Engineer: The target is a histidine triad nucleotide-binding protein from Pseudomonadota, and the binder is a 67-residue minibinder.

Target sequence: MSDTQFDANCIFCKIVKGEIPAKKVYEDDYAVVFHDINPQAEVHLLAIPKRHIVSTKELTDAETETIGRVMVAATKAALALGLDDGWRTIINTGRIGRQEVMHLHVHILGGSKVLPAMVKW

Starting binder: SAEAEARRKVVELVDLALRQHLRPEYIRAYARTLLEHLAEKDPRVTPAVIRRLMRVADRMIEEARRQ

Co-folded model of the target and the binder:
């Protein structure tokens, strides 16, 4: 929708505004990257657009720069935390994808050990 | 009062999180983090205030579970 959209009923929008504190690792004009409050790996980050975009289903050509900036921000944060040997990136979309917060967020999962396999060949 | 303001913020946060169906452990973690952040800015938000307001959050979570 608009590039500056804010939803007062969204926890992640409140984190962007600083109304709910978060352990931020990286921030620029487009994105915030912060630690998940209940991490599922040694390092568990969430990279989010500052605009309220509900999910990847709402992405159009108009959001190309924003989503690109979010992905780059996720990379910068992961490298800043020393994940030089890689990490897993997950974007859950909608009910089937088990998206819990309806503000697009990119999970970064990493640490010193190889992560569990997700799928079989 | 400082406690009344902190209470409003915690209740708003917990209510919002419940409406978004966040799991209880996430709601508790966010509520505590918010209260600790407020205490850093205002010494009138004491450990006793935090304990009381965490009990408010826990009660809200339990009431929502029963529905």

What does the site look like?

Analyst: It combines a short helical stretch of the target, including Ile11, Lys14 and Ile15, with loops carrying Asn9, Cys10, Ile20, Pro21, Ile37, Asn38, Glu100 and Val101. The starting binder lays its first helix against Asn9, Ile11, Lys14 and Ile20, while its second runs past Asn38, Ile37 and Pro21. All structures and binding outcomes here are computed predictions, not measurements. Each variant is compared with the baseline, the best design up to that point.

Engineer: Evaluate the effect of Y26V on affinity for the target.

Analyst: Predicted affinity increases. Tyr26, in the binder's second helix, packs against the target's Ile37 and Asn38, whereas valine only grazes them. Less contact doesn't itself explain a gain, but the bulky ring may hinder the helix from settling against this loop. Y26V enters the baseline.

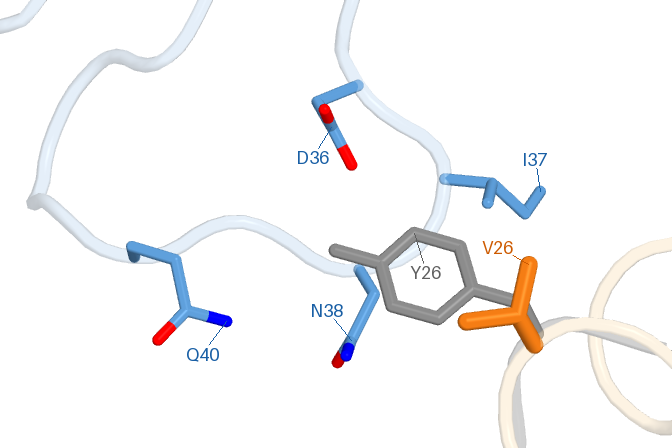
Y26V near the target's Ile37 and Asn38, with the old side chain in gray, the new one in orange and target residues in blue. Dashes in these pictures mark polar contacts in a single prediction; the text goes by what most predictions agree on, which may be fewer bonds.

Engineer: Is T33Q something I'd regret ordering?

Analyst: No, it improves predicted binding. Thr33, farther along the second helix, rests on the target's Ile37. Glutamine keeps that contact and adds a hydrogen bond to the backbone of the target's Pro21, so its longer reach and amide tip are the likely benefit. Elsewhere, the binder's Gln20 gains packing on Ile11, and its Tyr30 leaves the target's Ile20. T33Q is carried forward.

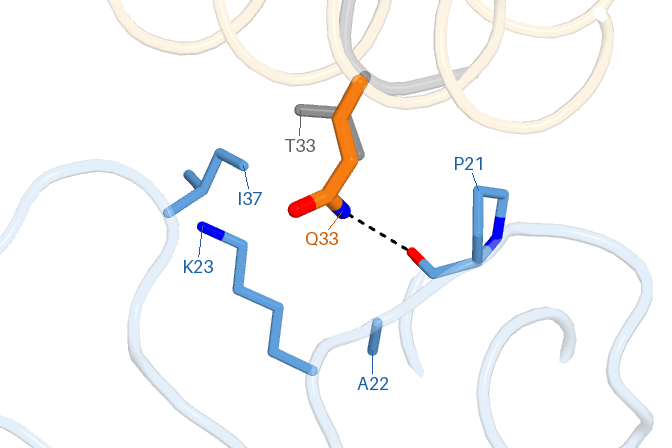
T33Q with the target's Pro21, Ala22, Lys23 and Ile37.

Engineer: For V26L, which way does binding move?

Analyst: Downward: modelled binding deteriorates. Leucine packs on the target's Asn38, which valine only brushes, and the binder's Arg23 gains packing on the target's Glu100. But the binder's Gln20 and Tyr30 lose their contacts with Ile11 and Ile15, respectively. Extra bulk at position 26 seems to cost hydrophobic packing elsewhere. Valine stays.

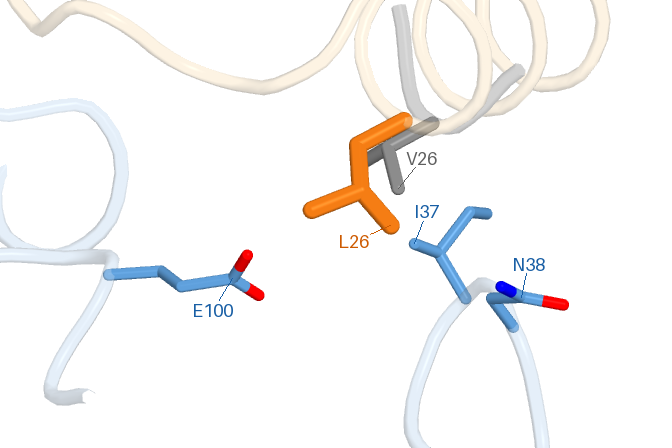
V26L with the target's Ile37, Asn38 and Glu100.

Engineer: Does R23L+Y30L show enhanced affinity over the baseline?

Analyst: No, predicted affinity is greatly diminished. Arg23, in the binder's loop between the first two helices, forms a salt bridge with the target's Glu100, and Tyr30, in the second helix, lies against Ile11, Ile15 and Ile37. Leucine can supply neither the charge nor the broad ring. The variant has no reliable bound arrangement, so I can't describe its contacts or divide the loss between the substitutions. Neither is kept.

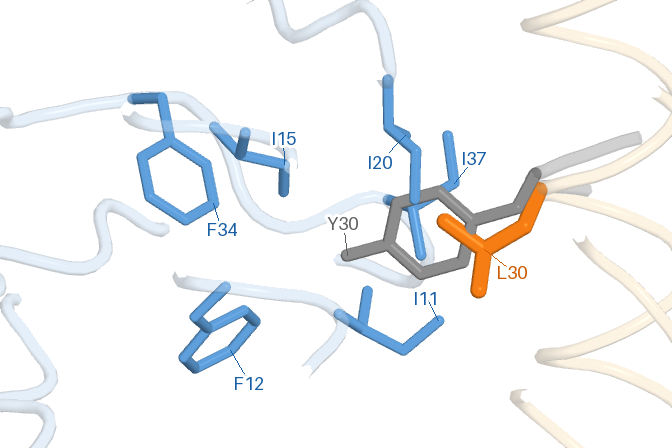
Y30L with target residues including Ile11, Ile15, Ile20 and Ile37.

Engineer: Is it correct to say that L16K outperforms the baseline?

Analyst: No, it is predicted to underperform by a wide margin. Leu16, in the binder's first helix, packs on the target's Asn9, Ile11 and Lys14. Lysine still touches Asn9 and Lys14 and adds a hydrogen bond to Asn9, but gives up Ile11. That bond apparently can't repay the lost hydrophobic contact, and a positive charge beside Lys14 may add to the cost. Leucine remains.

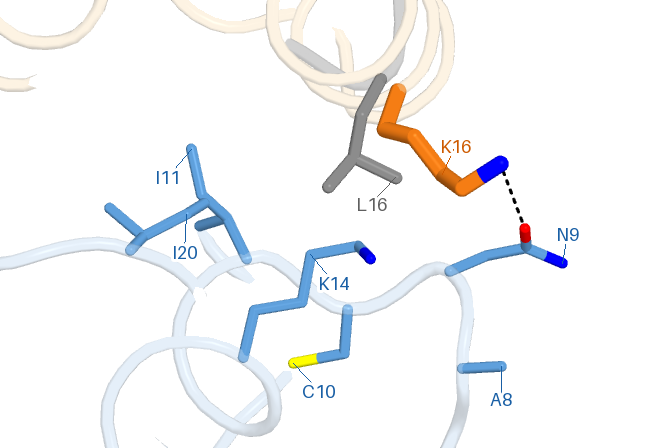
L16K with target residues including Asn9, Ile11 and Lys14.

Engineer: Where does V10A+Q20M stand relative to the baseline?

Analyst: Ahead of it in predicted binding. Both positions are in the binder's first helix. Position 10 makes no lasting contact with the target as valine or alanine. Gln20 packs on the target's Cys10 and Ile11 and hydrogen-bonds to the Ile11 backbone; methionine keeps the packing without the bond. A flexible, nonpolar chain plausibly suits those neighbors, but neither substitution is seen alone, so the gain belongs to the pair. Both join the baseline.

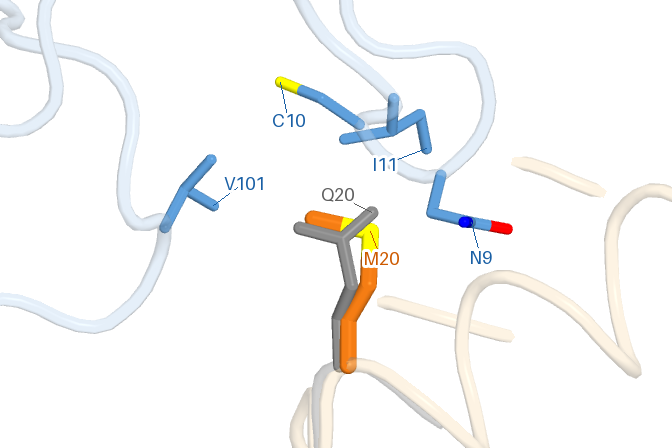
Q20M with the target's Asn9, Cys10, Ile11 and Val101.

Engineer: What effect does Y30G have on affinity?

Analyst: Predicted affinity decreases sharply. In this baseline, the binder's Tyr30 packs on the target's Ile11 and Ile37, linking the helical part of the site to a loop. Glycine keeps only a faint touch on Ile37. Removing the side chain probably leaves that hydrophobic surface uncovered, and glycine also tends to destabilize helices. Tyrosine stays.

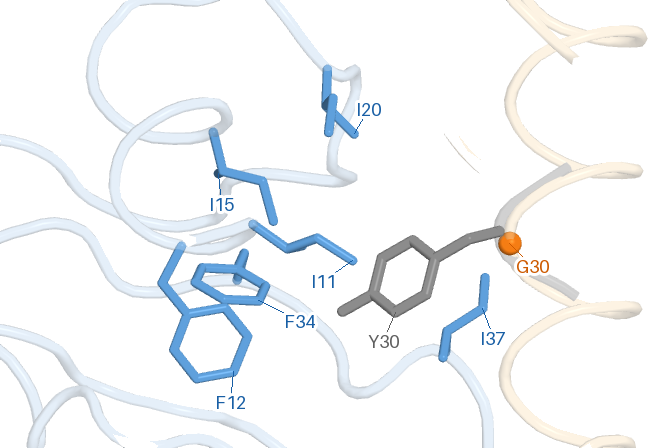
Y30G with target residues including Ile11, Phe12, Ile15 and Ile37.

Engineer: Would I regret ordering L22I+V26M?

Analyst: Probably; predicted binding gets much worse. Leu22, in the binder's loop, skims the target's Ile11, Glu100 and Val101, and isoleucine packs against Ile11 and Val101. Methionine at binder position 26 turns light contact with Ile37 and Asn38 into packing. These closer contacts don't account for the loss. It fits the earlier pattern of larger residues faring worse at 26, but the loop substitution could also be responsible. The baseline is unchanged.

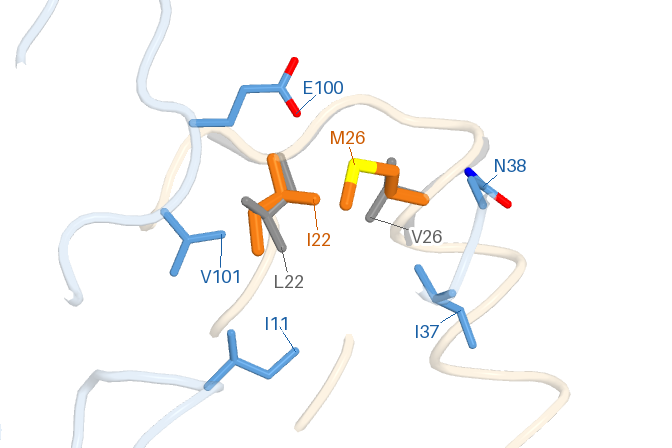
L22I+V26M with the target's Ile11, Ile37, Asn38, Glu100 and Val101.

Engineer: In which direction does M20F shift binding?

Analyst: Steeply downward, in the predictions. The binder's Met20 sits against the target's Cys10 and Ile11, while phenylalanine leaves both and packs on Asn9. Being hydrophobic seems insufficient here: the rigid ring probably can't fit where an unbranched methionine or glutamine does. Methionine is retained.

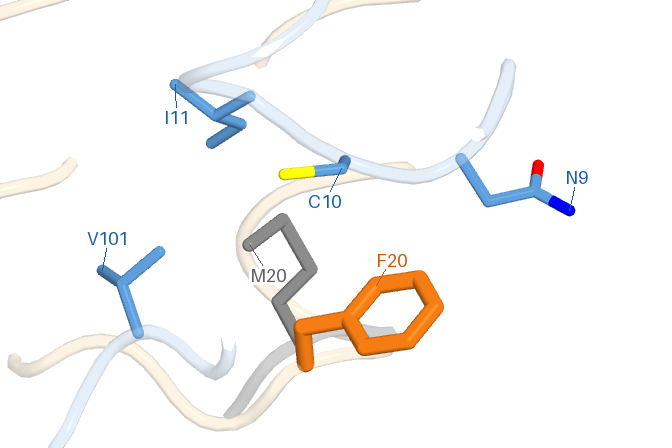
M20F with the target's Asn9, Cys10, Ile11 and Val101.

Engineer: Is affinity enhanced with R19H?

Analyst: No, predicted affinity is comparable. Arg19, in the binder's first helix, hydrogen-bonds to the target's Asn9, and the shorter histidine makes no persistent contact with the target. That suggests the bond contributes little, perhaps because water can serve both partners about as well. With nothing gained, the baseline keeps arginine.

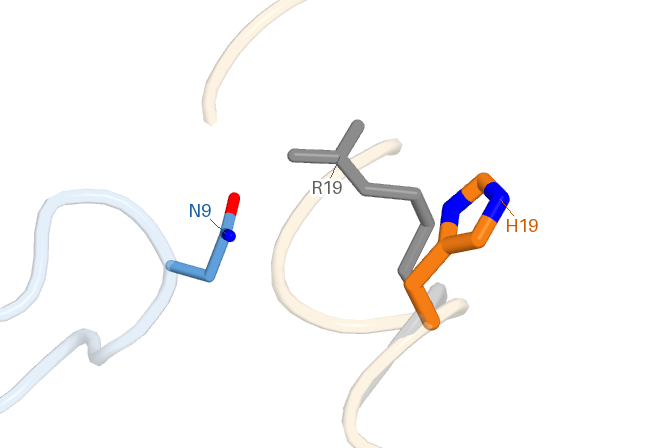
R19H beside the target's Asn9.

Engineer: Does A29I+Y30M outperform the baseline?

Analyst: No, its modelled binding falls far short. In the binder's second helix, position 29 packs on the target's Ile37 as either alanine or isoleucine, and methionine at 30 reaches Ile11 and Ile37 just as tyrosine does. The unchanged partners leave the drop unexplained. Isoleucine may crowd a spot suited to alanine, or methionine may fill the space less well than a flat ring; this variant can't separate the two. Neither is adopted.

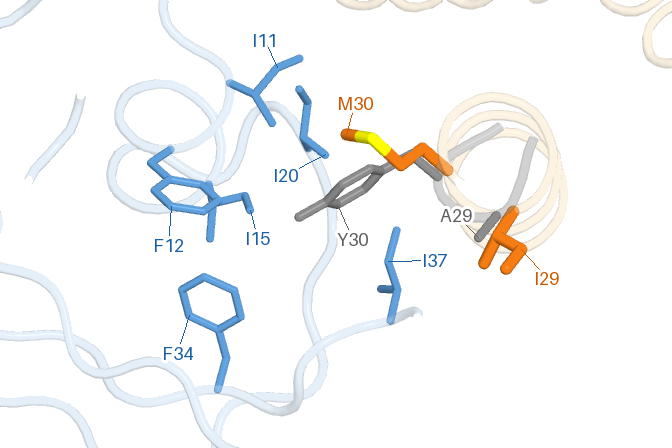
A29I+Y30M with target residues including Ile11, Ile15 and Ile37.

Engineer: How does R19T+L22F compare with the baseline?

Analyst: It falls behind in predicted binding. Threonine at binder position 19 loses the hydrogen bond to the target's Asn9. Phenylalanine at 22 packs on Ile11 and Val101, which leucine only skims, and the binder's Val26 gains packing on Asn38. Since histidine loses the same bond at little cost, I suspect the ring in the loop, though threonine's weaker helix preference could matter too. Both substitutions are dropped.

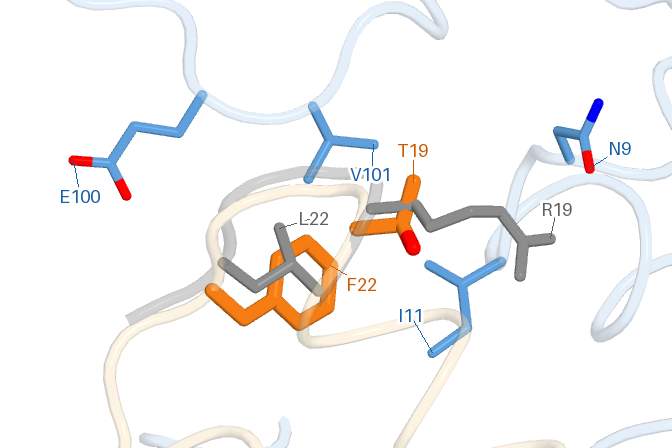
R19T+L22F with the target's Asn9, Ile11, Glu100 and Val101.

Engineer: Evaluate the effect of Y30F on affinity.

Analyst: There is no discernible effect on predicted affinity. Phenylalanine keeps the binder's contacts with the target's Ile11 and Ile37 and also touches Ile15. Set beside the glycine result, this suggests that the ring does the work and the hydroxyl is dispensable. Tyr30 remains in the baseline.

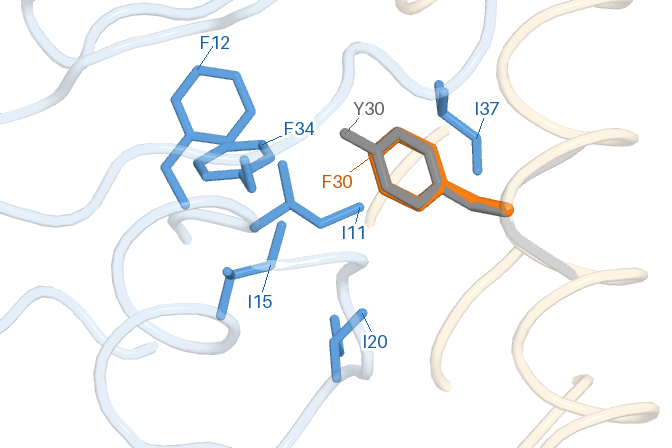
Y30F with target residues including Ile11, Ile15, Phe34 and Ile37.

Engineer: Is L16F an order I'd regret?

Analyst: Probably; modelled binding is far weaker. Phenylalanine retains leucine's contacts with the target's Asn9, Ile11 and Lys14 and adds Cys10, while the binder's Tyr30 picks up the target's Ile20. However, the binder's Met20 comes off Cys10 and Ile11, and its Arg19 loses the hydrogen bond to Asn9. The larger ring appears to make its own contacts at its neighbors' expense. Leu16 stays.

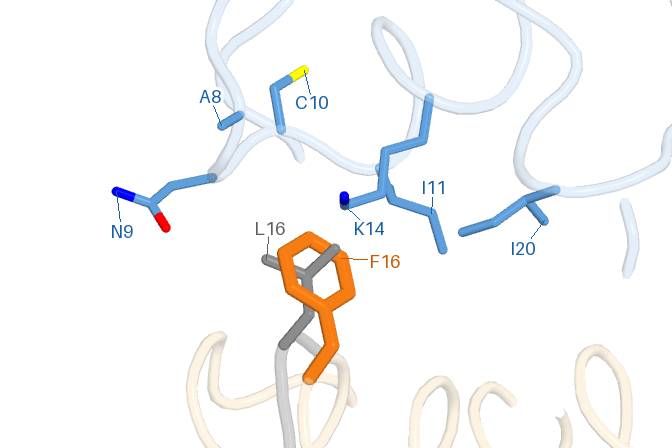
L16F with target residues including Asn9, Cys10, Ile11 and Lys14.

Engineer: And which way does binding go with L16I?

Analyst: Downward: predicted binding deteriorates, though less than with lysine or phenylalanine. Isoleucine still packs on the target's Asn9 and Lys14 but misses Ile11. It matches leucine in size and hydrophobicity, so shape is the likely issue, since it branches closer to the backbone. The baseline keeps leucine.

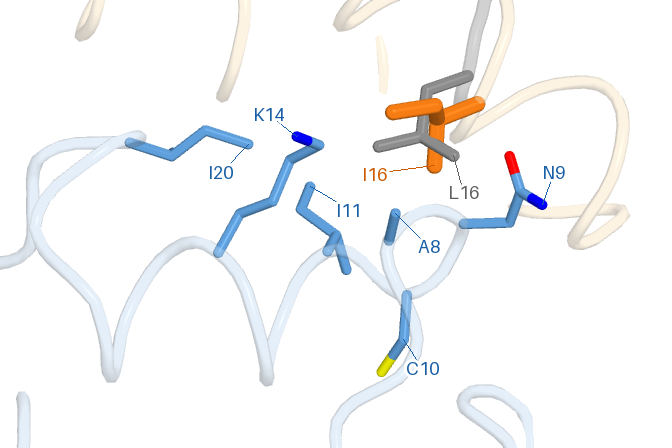
L16I with target residues including Asn9, Ile11 and Lys14.

Engineer: Does E12D enhance affinity over the baseline?

Analyst: No, the two are predicted to bind about equally. Glu12, in the binder's first helix, makes only glancing contact with the target's Lys14. Aspartate preserves the charge but has no stable contact with the target. The position seems peripheral, and glutamate is retained.

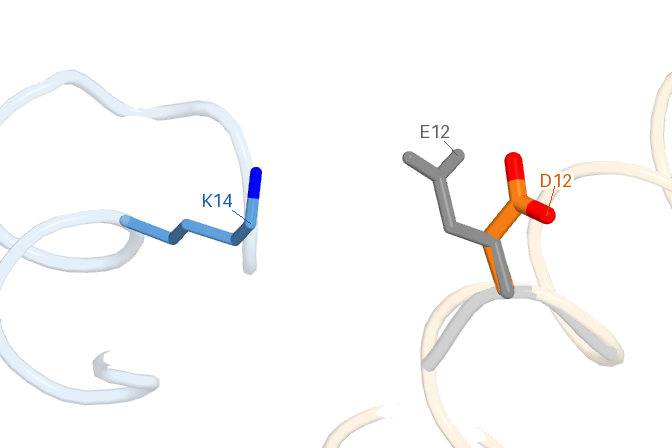
E12D beside the target's Lys14.

Engineer: Is it fair to say that L13K+Y30M outperforms the baseline?

Analyst: No, it is expected to bind far more weakly. Leu13, in the binder's first helix, covers the target's Ile20, and Tyr30 spans Ile11 and Ile37. The variant puts a charge at one hydrophobic contact and removes the ring from the other. No dependable pose emerges, so its contacts are unknown. Both variants containing Y30M fare badly, but neither isolates it. The baseline stands.

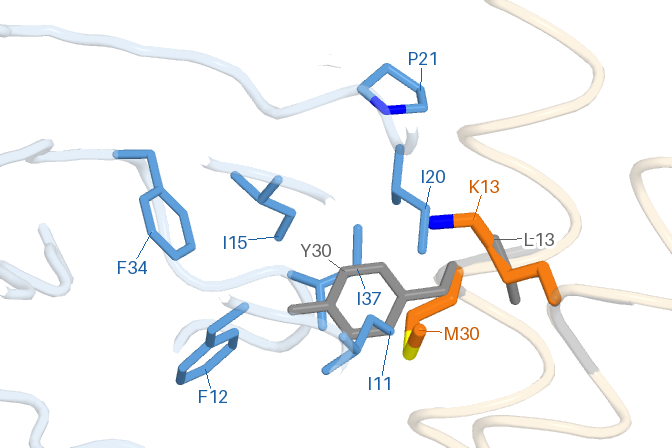
L13K+Y30M laid onto the earlier design's pose, with target residues including Ile11, Ile20, Pro21 and Ile37.

Engineer: Which design is best overall?

Analyst: The one carrying V10A+Q20M+Y26V+T33Q. It is predicted to bind far better than the starting design, and its interface is modelled with confidence.

Final binder: SAEAEARRKAVELVDLALRMHLRPEVIRAYARQLLEHLAEKDPRVTPAVIRRLMRVADRMIEEARRQ

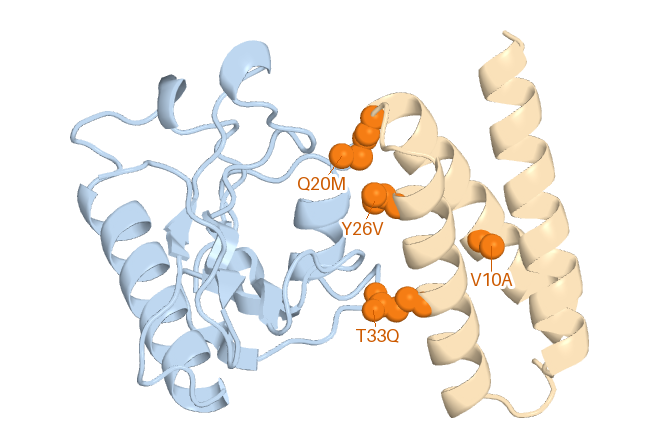
The whole final complex, with the target in pale blue, the binder in pale orange and the side chains that differ from the start as orange spheres.

Engineer: What does this target want from a binder?

Analyst: The predictions favor well-fitted hydrophobic cover around the target's Ile11 and Ile37. On the binder, that means leucine at 16, a flexible chain such as methionine at 20, and tyrosine or phenylalanine at 30. They also favor a small residue such as valine at 26, and glutamine at 33 to reach the backbone of the target's Pro21.

The binder's Leu13 on Ile20, Ala29 on Ile37, Leu34 and His37 on Pro21, and the salt bridge from Arg23 to Glu100 round out the modelled interface, although none is changed on its own. Binder positions 12 and 19 tolerate aspartate and histidine, respectively.

The predictions argue against lysine, isoleucine or phenylalanine at 16, phenylalanine at 20, more bulk at 26 and stripping the side chain from 30. Replacing Leu22 also looks unpromising, on the evidence of paired substitutions only. Added contact is often no help at this site, particularly when it comes with the loss of existing packing on the target's Ile11.